A leucine on one of the target's helices lies at the heart of this site, with a set of strands on one side and an arginine and a tyrosine close by. The target is the excinuclease UvrABC nuclease subunit from Microbacteriaceae, possibly just one domain of it, and the binder is a helical miniprotein of 83 residues. The structures and binding outcomes that follow are all computed predictions, not experimental measurements.

Target sequence: MARPDIPAKPGVYAWFRDGECVYLGKASDLRSRLGTHLGTSLDLSRSTLRSWVAVRELNLDREYTRRRPTVTTAPQVAIVNAWLRSCELTWVVTATKEDAALLEGRLLAAYRPPINVA

Starting binder: QLVEVILALKNLKRLLKKKSGGKSSKSHHYFKIFILIALQFAKAAKSKNSRRQKSIARFLIIVLRVLIELLEEEEEEEEEEEQ

Structure prediction before any mutation:
């Protein structure tokens, strides 16, 4: 899925599935961080979101997905990416990365999305 | 969703007006964050992309609620310290 609208600015982002928030995060650069989550890398270790999806959708061992690097096959990554493509991604821009950290911390304390607490 | 956002904005405006003469750096800081996010909501409301509008509105309601809670917590602390 093309991502032409993601700005290279600090902010907070959320992933929704079936209308429910499943993952929250912050970034000093939304474009860079979301590119990691949306990438095609066979190494899942740079994204907790991608690793969690691999555990659930591929029955991979959780300890295996914690390795650095966590190397997977192209068909496995395709399944992870299809799952993520079925989600709704959104974000809000903040003026600084410190503002993003403040908001993310308060949102996590109040909302507790399942991937963040796993 | 729109009604919830409007109510959240009215509540936040009331909290910020109550502090209009105050010198609290936290209240001023939270107000700047609120303004930037409210502008992003207004921009999204003009978008033709209804899926993005729904996703942004859903997320914005949660963010505004948290900002209101932060301002209410600071107000309670200030009142306790003054008494």
């Amino acid at each position: 899925m093309a991502r032409p609208d993601i700005p290279a600015k600090p902010g907070v982002y959320a992933w929704f599935r079936d209308g429910e928030c499943v993952y929250l995060g912050k970034a000093s650069d939304l474009r860079s961080r979301l590119g990691t989550h949306l990438g095609t890398s066979l190494d899942l270790s740079r994204s907790t979101l991608r690793s969690w999806v691999a555990v659930r959708e591929l029955n991979l061992d959780r300890e295996y997905t914690r390795r650095r690097p966590t190397v997977t096959t192209a068909p496995q990554v395709a399944i992870v990416n299809a799952w993520l493509r079925s989600c709704e991604l959104t974000w809000v821009v903040t003026a600084t990365k410190e503002d993003a950290a403040l908001l993310e911390g308060r949102l996590l304390a109040a909302y507790r999305p399942p991937i963040n607490v796993a | 969703q729109l009604v919830e956002v409007i109510l959240a904005l009215k509540n936040l405006k009331r909290l910020l007006k109550k502090k209009s003469g105050g010198k609290s750096s936290k209240s001023h800081h939270y107000f700047k964050i609120f303004i930037l996010i409210a502008l992003q909501f207004a921009k999204a409301a003009k978008s033709k992309n209804s899926r993005r509008q729904k996703s942004i509105a859903r997320f914005l309601i949660i963010v505004l609620r948290v900002l209101i809670e932060l301002l209410e917590e600071e107000e309670e602390e200030e009142e306790e310290e003054e008494q």

That leucine is the target's L107. The binder's third helix lies across it, setting F59 between it and the target's strands, while the second helix runs past target residues V92 to A95, D99 and L102. Each candidate is built on the best design so far and compared with it.

The first candidate, E69D, shortens a third-helix glutamate that has no steady target contact. The calculation has no preference. The aspartate only grazes the target's R106, apparently too lightly to matter, and E69 stays.

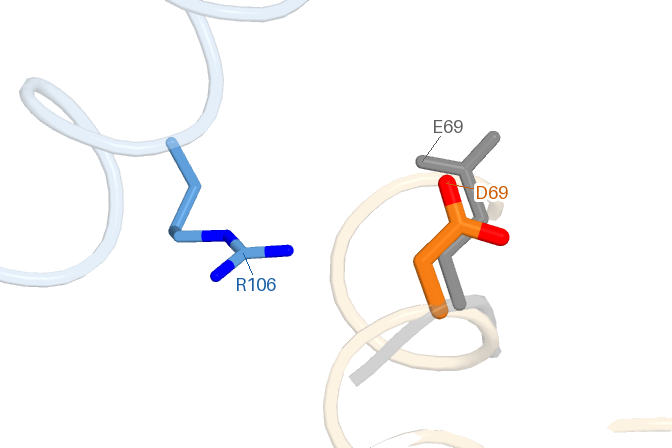
E69D near target R106, with the old side chain in gray, the new one in orange and target residues in blue. Only one of the repeated predictions is pictured each time, with dashes for its possible hydrogen bonds; only those that persist from model to model count as bonds in the text.

V63I enlarges a third-helix valine that rests on the target's L103 and L107. It is strongly favored by the calculation and becomes the best design so far. Isoleucine keeps both contacts and also reaches target V92, so the extra methyl group probably fills a small hydrophobic gap between the target's helix and strand.

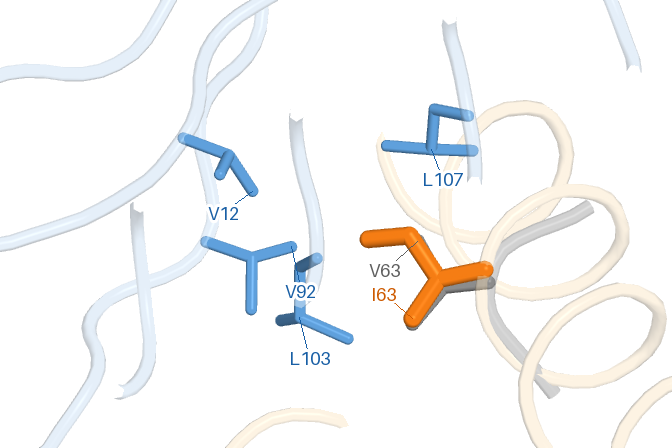
V63I among target V12, V92, L103 and L107.

Y30R+I63F+L70M changes that isoleucine along with Y30, which lies against target L102, and L70, which touches target L102 and R106. The calculation strongly disfavors the set and finds no reliable binding pose. A phenyl ring may be too large for the gap at 63, but the other two substitutions could also be responsible.

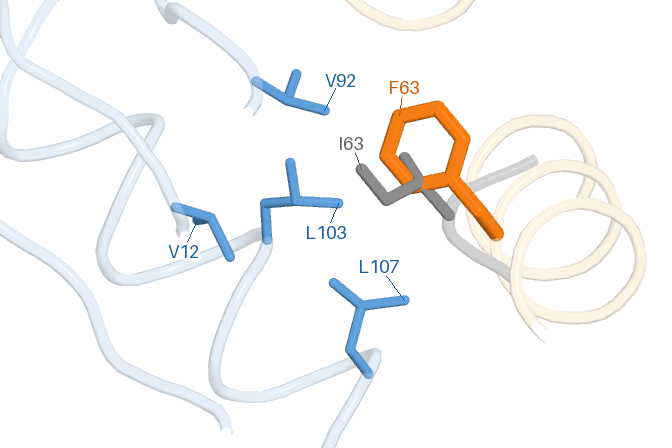
I63F with target V12, V92, L103 and L107.

S27V replaces a second-helix serine that makes no lasting contact with the target. The result is a tie, and the serine stays. Valine does not engage the target either, and the contacts gained and lost elsewhere seem to balance.

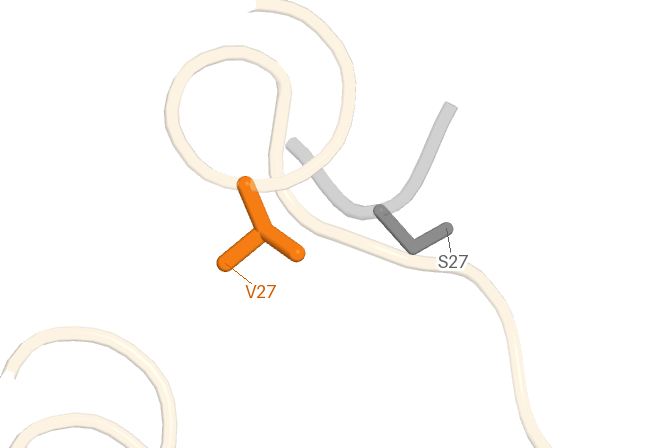
S27V, with the old binder laid onto the new pose and no target residue close enough to draw.

R58K alters a third-helix arginine that leans on the target's F16 and G19 and forms a salt bridge with its E88. This is disfavored by the calculation. Lysine still touches F16, but it hydrogen-bonds to the G19 backbone and pairs with target E20 instead. The binder's Q40 also leaves target V92 and V93 for the W91 backbone, so keeping the charge is apparently not enough to keep the binder seated as before.

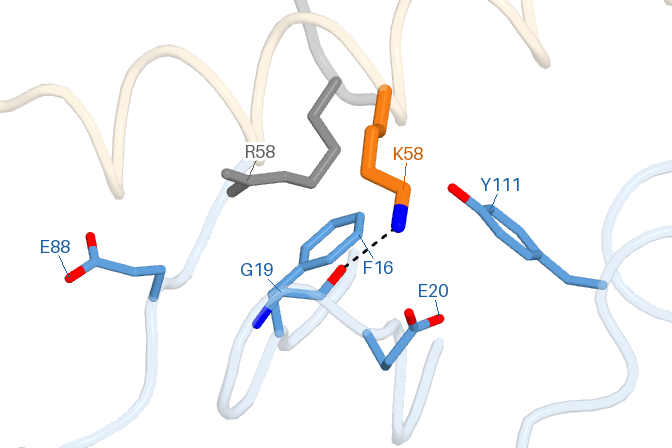
R58K with target F16, G19, E20, E88 and Y111.

In H29Y+I33V+E73V, the binder's H29 starts out hydrogen-bonded to target D99, I33 rests against the same aspartate, and E73 pairs with target R106. The combination is strongly disfavored. Tyrosine lies on target D99 and L102 and bonds to the L103 backbone, but neither valine holds a contact, and Q40 loses target V93. Giving up polar anchors at both ends of the target's helix is a plausible cause.

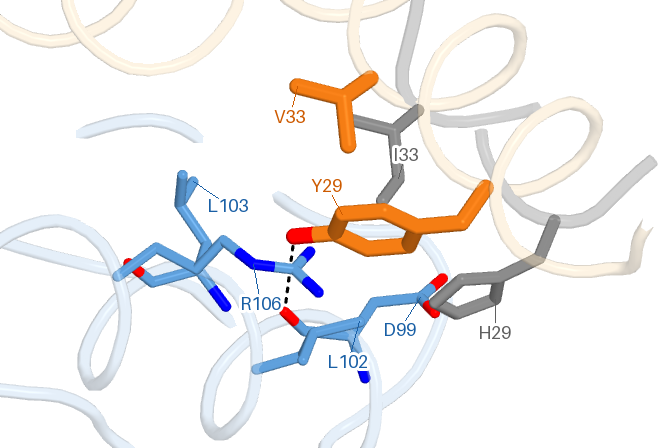
H29Y and I33V beside target D99, L102, L103 and R106.

I62M puts a longer, more flexible side chain where the third helix meets the target's L107 and Y111. The calculation rates it about level, so I62 remains. Methionine keeps those contacts and extends to target F16 and C21, while the binder's R58 loses its salt bridge to target E88. Touching more of the target brings no net predicted gain here.

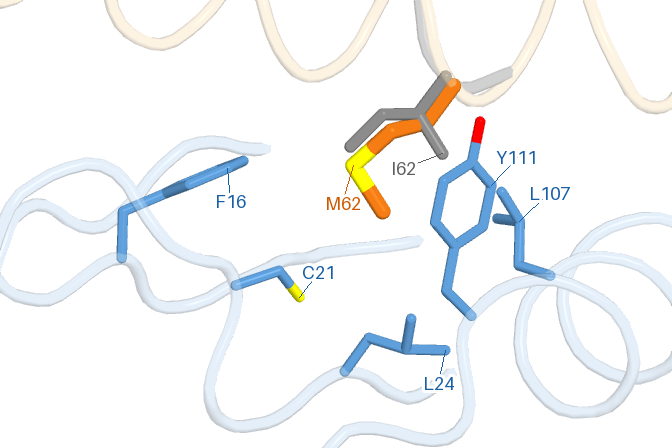
I62M with target F16, C21, L24, L107 and Y111.

K26M+S55A+I56K combines a second-helix lysine that has no steady contact with two third-helix residues that skim the target's strand, S55 at L89 and T90, and I56 at T90 and W91. The calculation favors it, and all three substitutions are carried into the new best design so far. M26 stays clear of the target, A55 settles against target E88 and T90, and K56 hydrogen-bonds to T90 and the W91 backbone. The binder's V66 also gains target Y111, although R58 lets go of target E88. A closer fit along the strand is the likely benefit, but no single substitution can be credited.

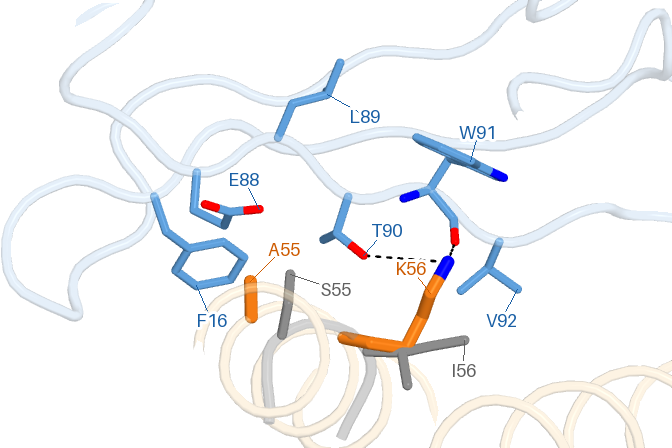
S55A and I56K with target F16 and the stretch from E88 to V92.

L7A+L60M+I62M changes the first-helix L7, which is out of contact, together with L60 on target V92 and I62 on target L107 and Y111. It is disfavored by the calculation. M60 retains V92 and M62 again adds target F16 and C21, while the binder's V66 loses Y111. These contacts explain little; trimming L7 might loosen the binder's own fold.

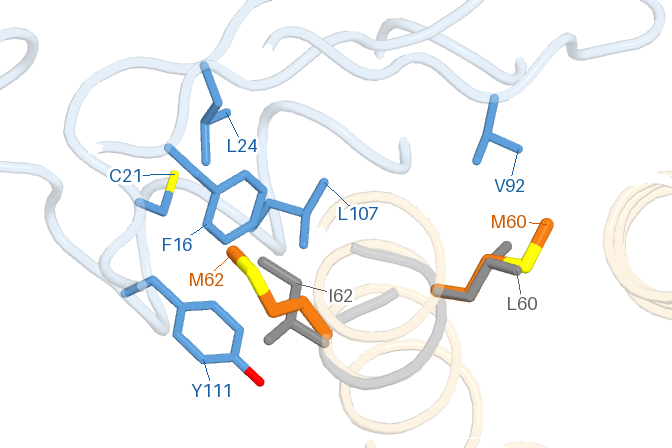
L60M and I62M with target F16, C21, L24, V92, L107 and Y111.

R65P replaces an arginine in the middle of the third helix that only brushes target Y111. The calculation strongly disfavors it. Proline brushes Y111 too, but the binder's L60, V66 and L67 lose target V92, Y111 and L103, respectively. Proline lacks the amide hydrogen needed for helical bonding, so it probably distorts the helix that carries most of the interface.

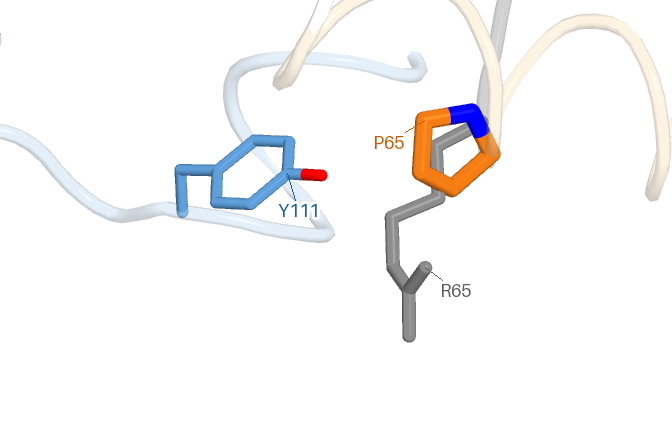
R65P beside target Y111.

K19M+A44V+I62M takes two binder residues without steady contacts, K19 in the first helix and A44 in the second, along with I62 on target L107 and Y111. This candidate is strongly disfavored. M19 and V44 remain off the target and M62 spreads to target F16, C21 and L24, but Q40 loses its hold on target V92 and V93. Since I62M alone was neutral, I suspect the other substitutions, perhaps through a shift of the second helix.

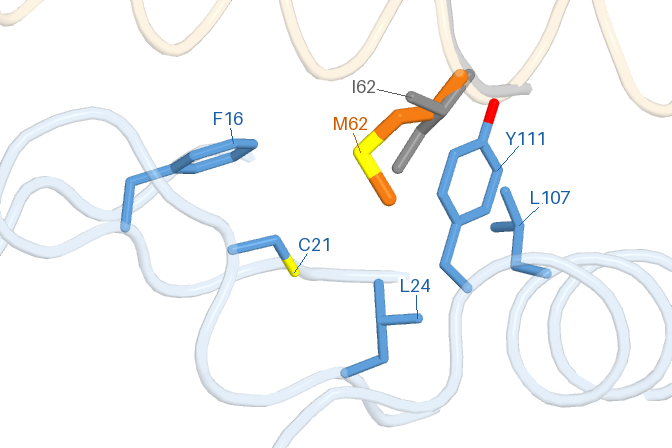
I62M with target F16, C21, L24, L107 and Y111.

R51Q+R58Y+I62T works along the third helix, where R51 pairs with target E88, R58 covers target F16 and G19, and I62 meets target L107 and Y111. The calculation strongly disfavors the trio. Q51 touches E88 without a salt bridge, Y58 abandons the F16 patch and just grazes Y111, and T62 keeps its neighbors while hydrogen-bonding to Y111. That bond seems poor compensation for the lost charge pairing and packing.

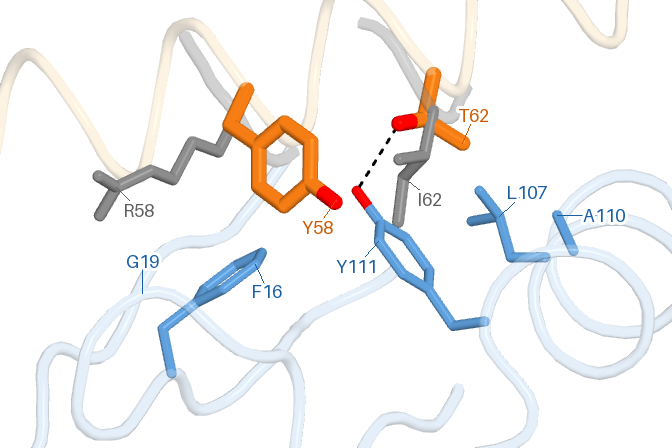
R58Y and I62T with target F16, G19, L107, A110 and Y111.

L60E+I62T+V66R substitutes three hydrophobic residues: L60 on target V92, I62 on target L107 and Y111, and V66 on target R106, L107 and Y111. It too is strongly disfavored, and no trustworthy pose emerges. The likely trouble is putting polar and charged groups against a greasy surface, including an arginine next to the target's own R106.

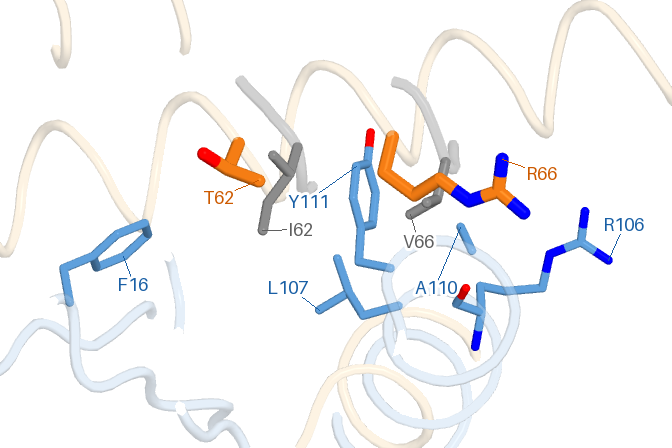
V66R and I62T laid onto the earlier design's pose, with target F16, R106, L107, A110 and Y111.

H29Q exchanges the histidine that hydrogen-bonds to target D99. The calculation is indifferent, and H29 is kept. Glutamine makes the same bond, suggesting that a suitable donor can stand in for the ring.

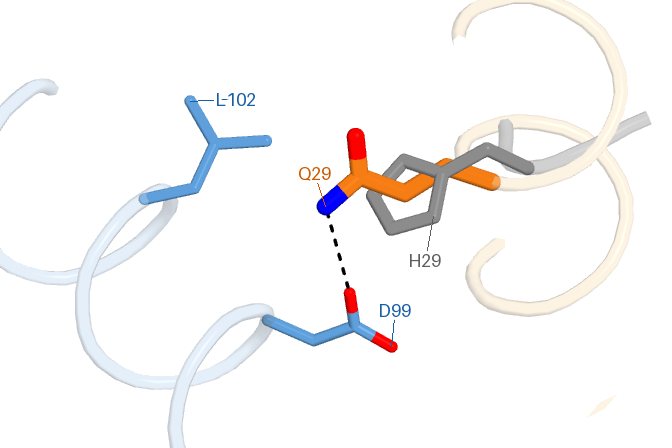
H29Q with target D99 and L102.

R52I+K56P+I62M starts from R52, which pairs with target D5 and E88 despite lying against the like-charged R3. K56 bonds to target T90 and W91, and I62 rests on target L107 and Y111. The set is strongly disfavored by the calculation. I52 scarcely reaches the strand, P56 has no steady contact, and the binder's R51 also loses E88. Although M62 again spreads to target F16, C21 and L24, the lost polar bonds and a proline in the helix probably dominate.

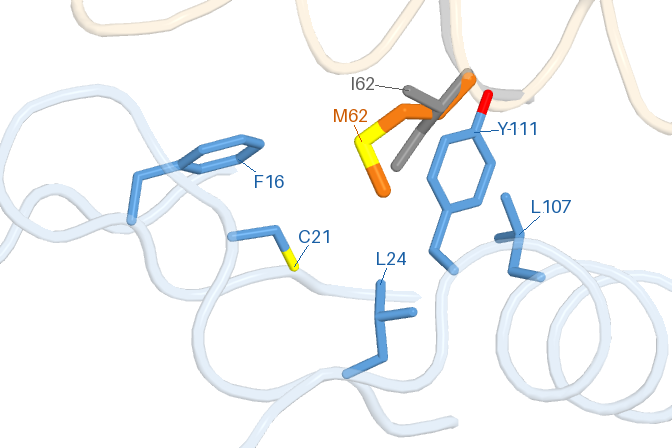
I62M with target F16, C21, L24, L107 and Y111.

S50K adds a charge near the start of the third helix, where serine has no stable target contact. The calculation sees no real difference, and S50 stays. Lysine finds no partner on the target, which is presumably why.

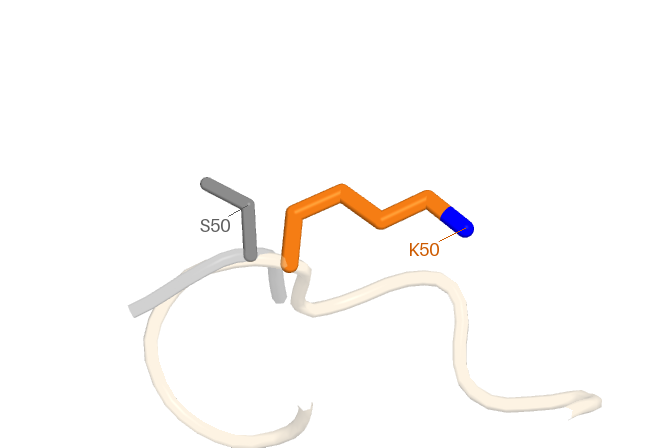
S50K, with no target residue near enough to draw.

K43V+I62M+R65K changes the second-helix K43, which is out of contact, I62 on target L107 and Y111, and R65 at the fringe of Y111. It comes out about even and is not adopted. V43 stays off the target, M62 adds target F16 and C21, K65 brushes Y111, and the binder's V66 loses Y111. The tolerance of lysine at 65 supports the idea that proline's problem was its backbone.

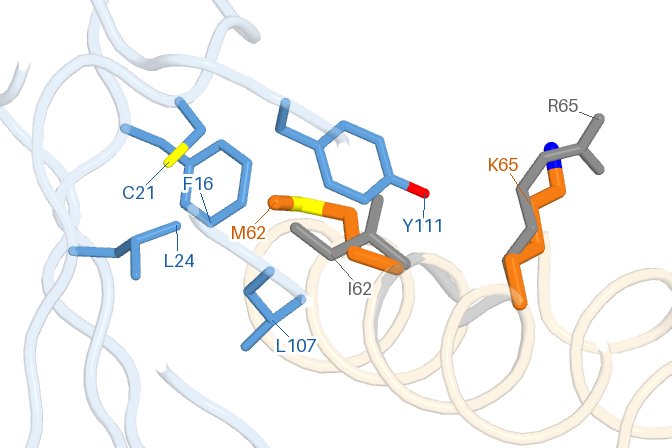
I62M and R65K with target F16, C21, L24, L107 and Y111.

H29N+Q40W+I62V alters the histidine bonded to target D99, the glutamine that lies on target V92 and V93 and bonds to the V93 backbone, and the isoleucine on target L107 and Y111. The calculation strongly disfavors it and cannot place the binder with confidence. A bulky tryptophan against the strand is a natural suspect, though the two shortened side chains may contribute.

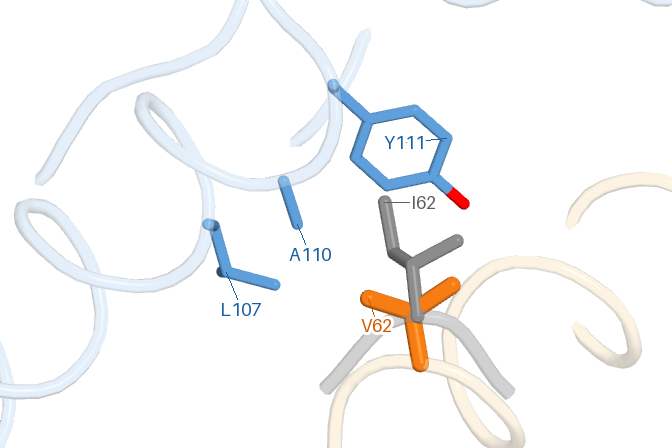
I62V with target L107, A110 and Y111.

H29R+R51Y+E73D changes the binder's partners for target D99, E88 and R106, respectively. It is strongly disfavored by the calculation. R29 gains a salt bridge with D99, and Y51 lies against E88 and bonds to the target's C87 backbone without pairing charges. D73 loses R106, probably because it is too short. The binder's L60, I62 and L67 also lose hydrophobic contacts, suggesting that the third helix has shifted.

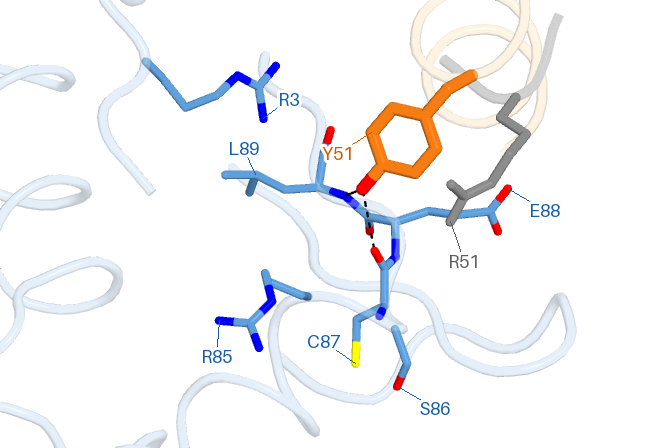
R51Y with target R3 and the stretch from R85 to L89.

The best design overall carries K26M+S55A+I56K+V63I. It is strongly favored by the calculation over the starting binder, and its interface is predicted with confidence.

Final binder: QLVEVILALKNLKRLLKKKSGGKSSMSHHYFKIFILIALQFAKAAKSKNSRRQKAKARFLIIILRVLIELLEEEEEEEEEEEQ

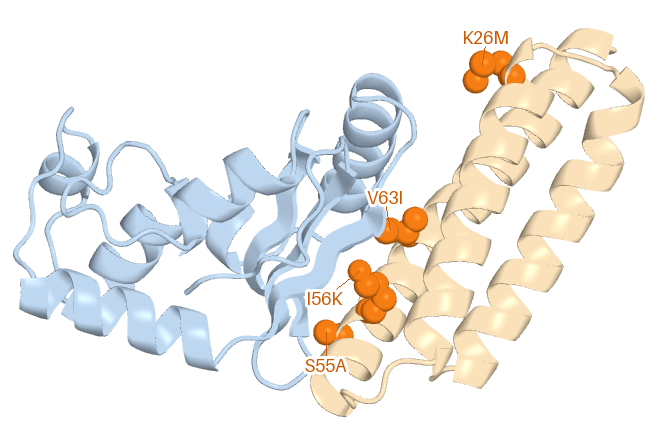
The final complex, with the target in pale blue, the binder in pale orange and the side chains that differ from the start as orange spheres.

What the predictions favor against this target is an unbroken third helix with a well-fitted hydrophobic face. F59, never varied, sits between the target's strands and L107, supported by the binder's L60, I62, V66, L67 and L70. Isoleucine at 63, spanning target V92, L103 and L107, is the clearest single gain, while position 62 accepts methionine without benefit.

Around that core, the predictions favor polar side chains with the right reach: arginines at 51 and 52 for target E88 and D5, arginine rather than lysine at 58 over target F16, glutamine at 40 for the target's V93 backbone, histidine or glutamine at 29 for target D99, and glutamate at 73 for target R106. Alanine at 55 and lysine at 56 suit the strand around target T90. Much of this rests on substitutions made in groups, so individual roles remain uncertain. The things to avoid are proline in the third helix and, more tentatively, charges on the hydrophobic face, large rings at 40 or 63, and substitutions that break the salt bridges at either end of that helix.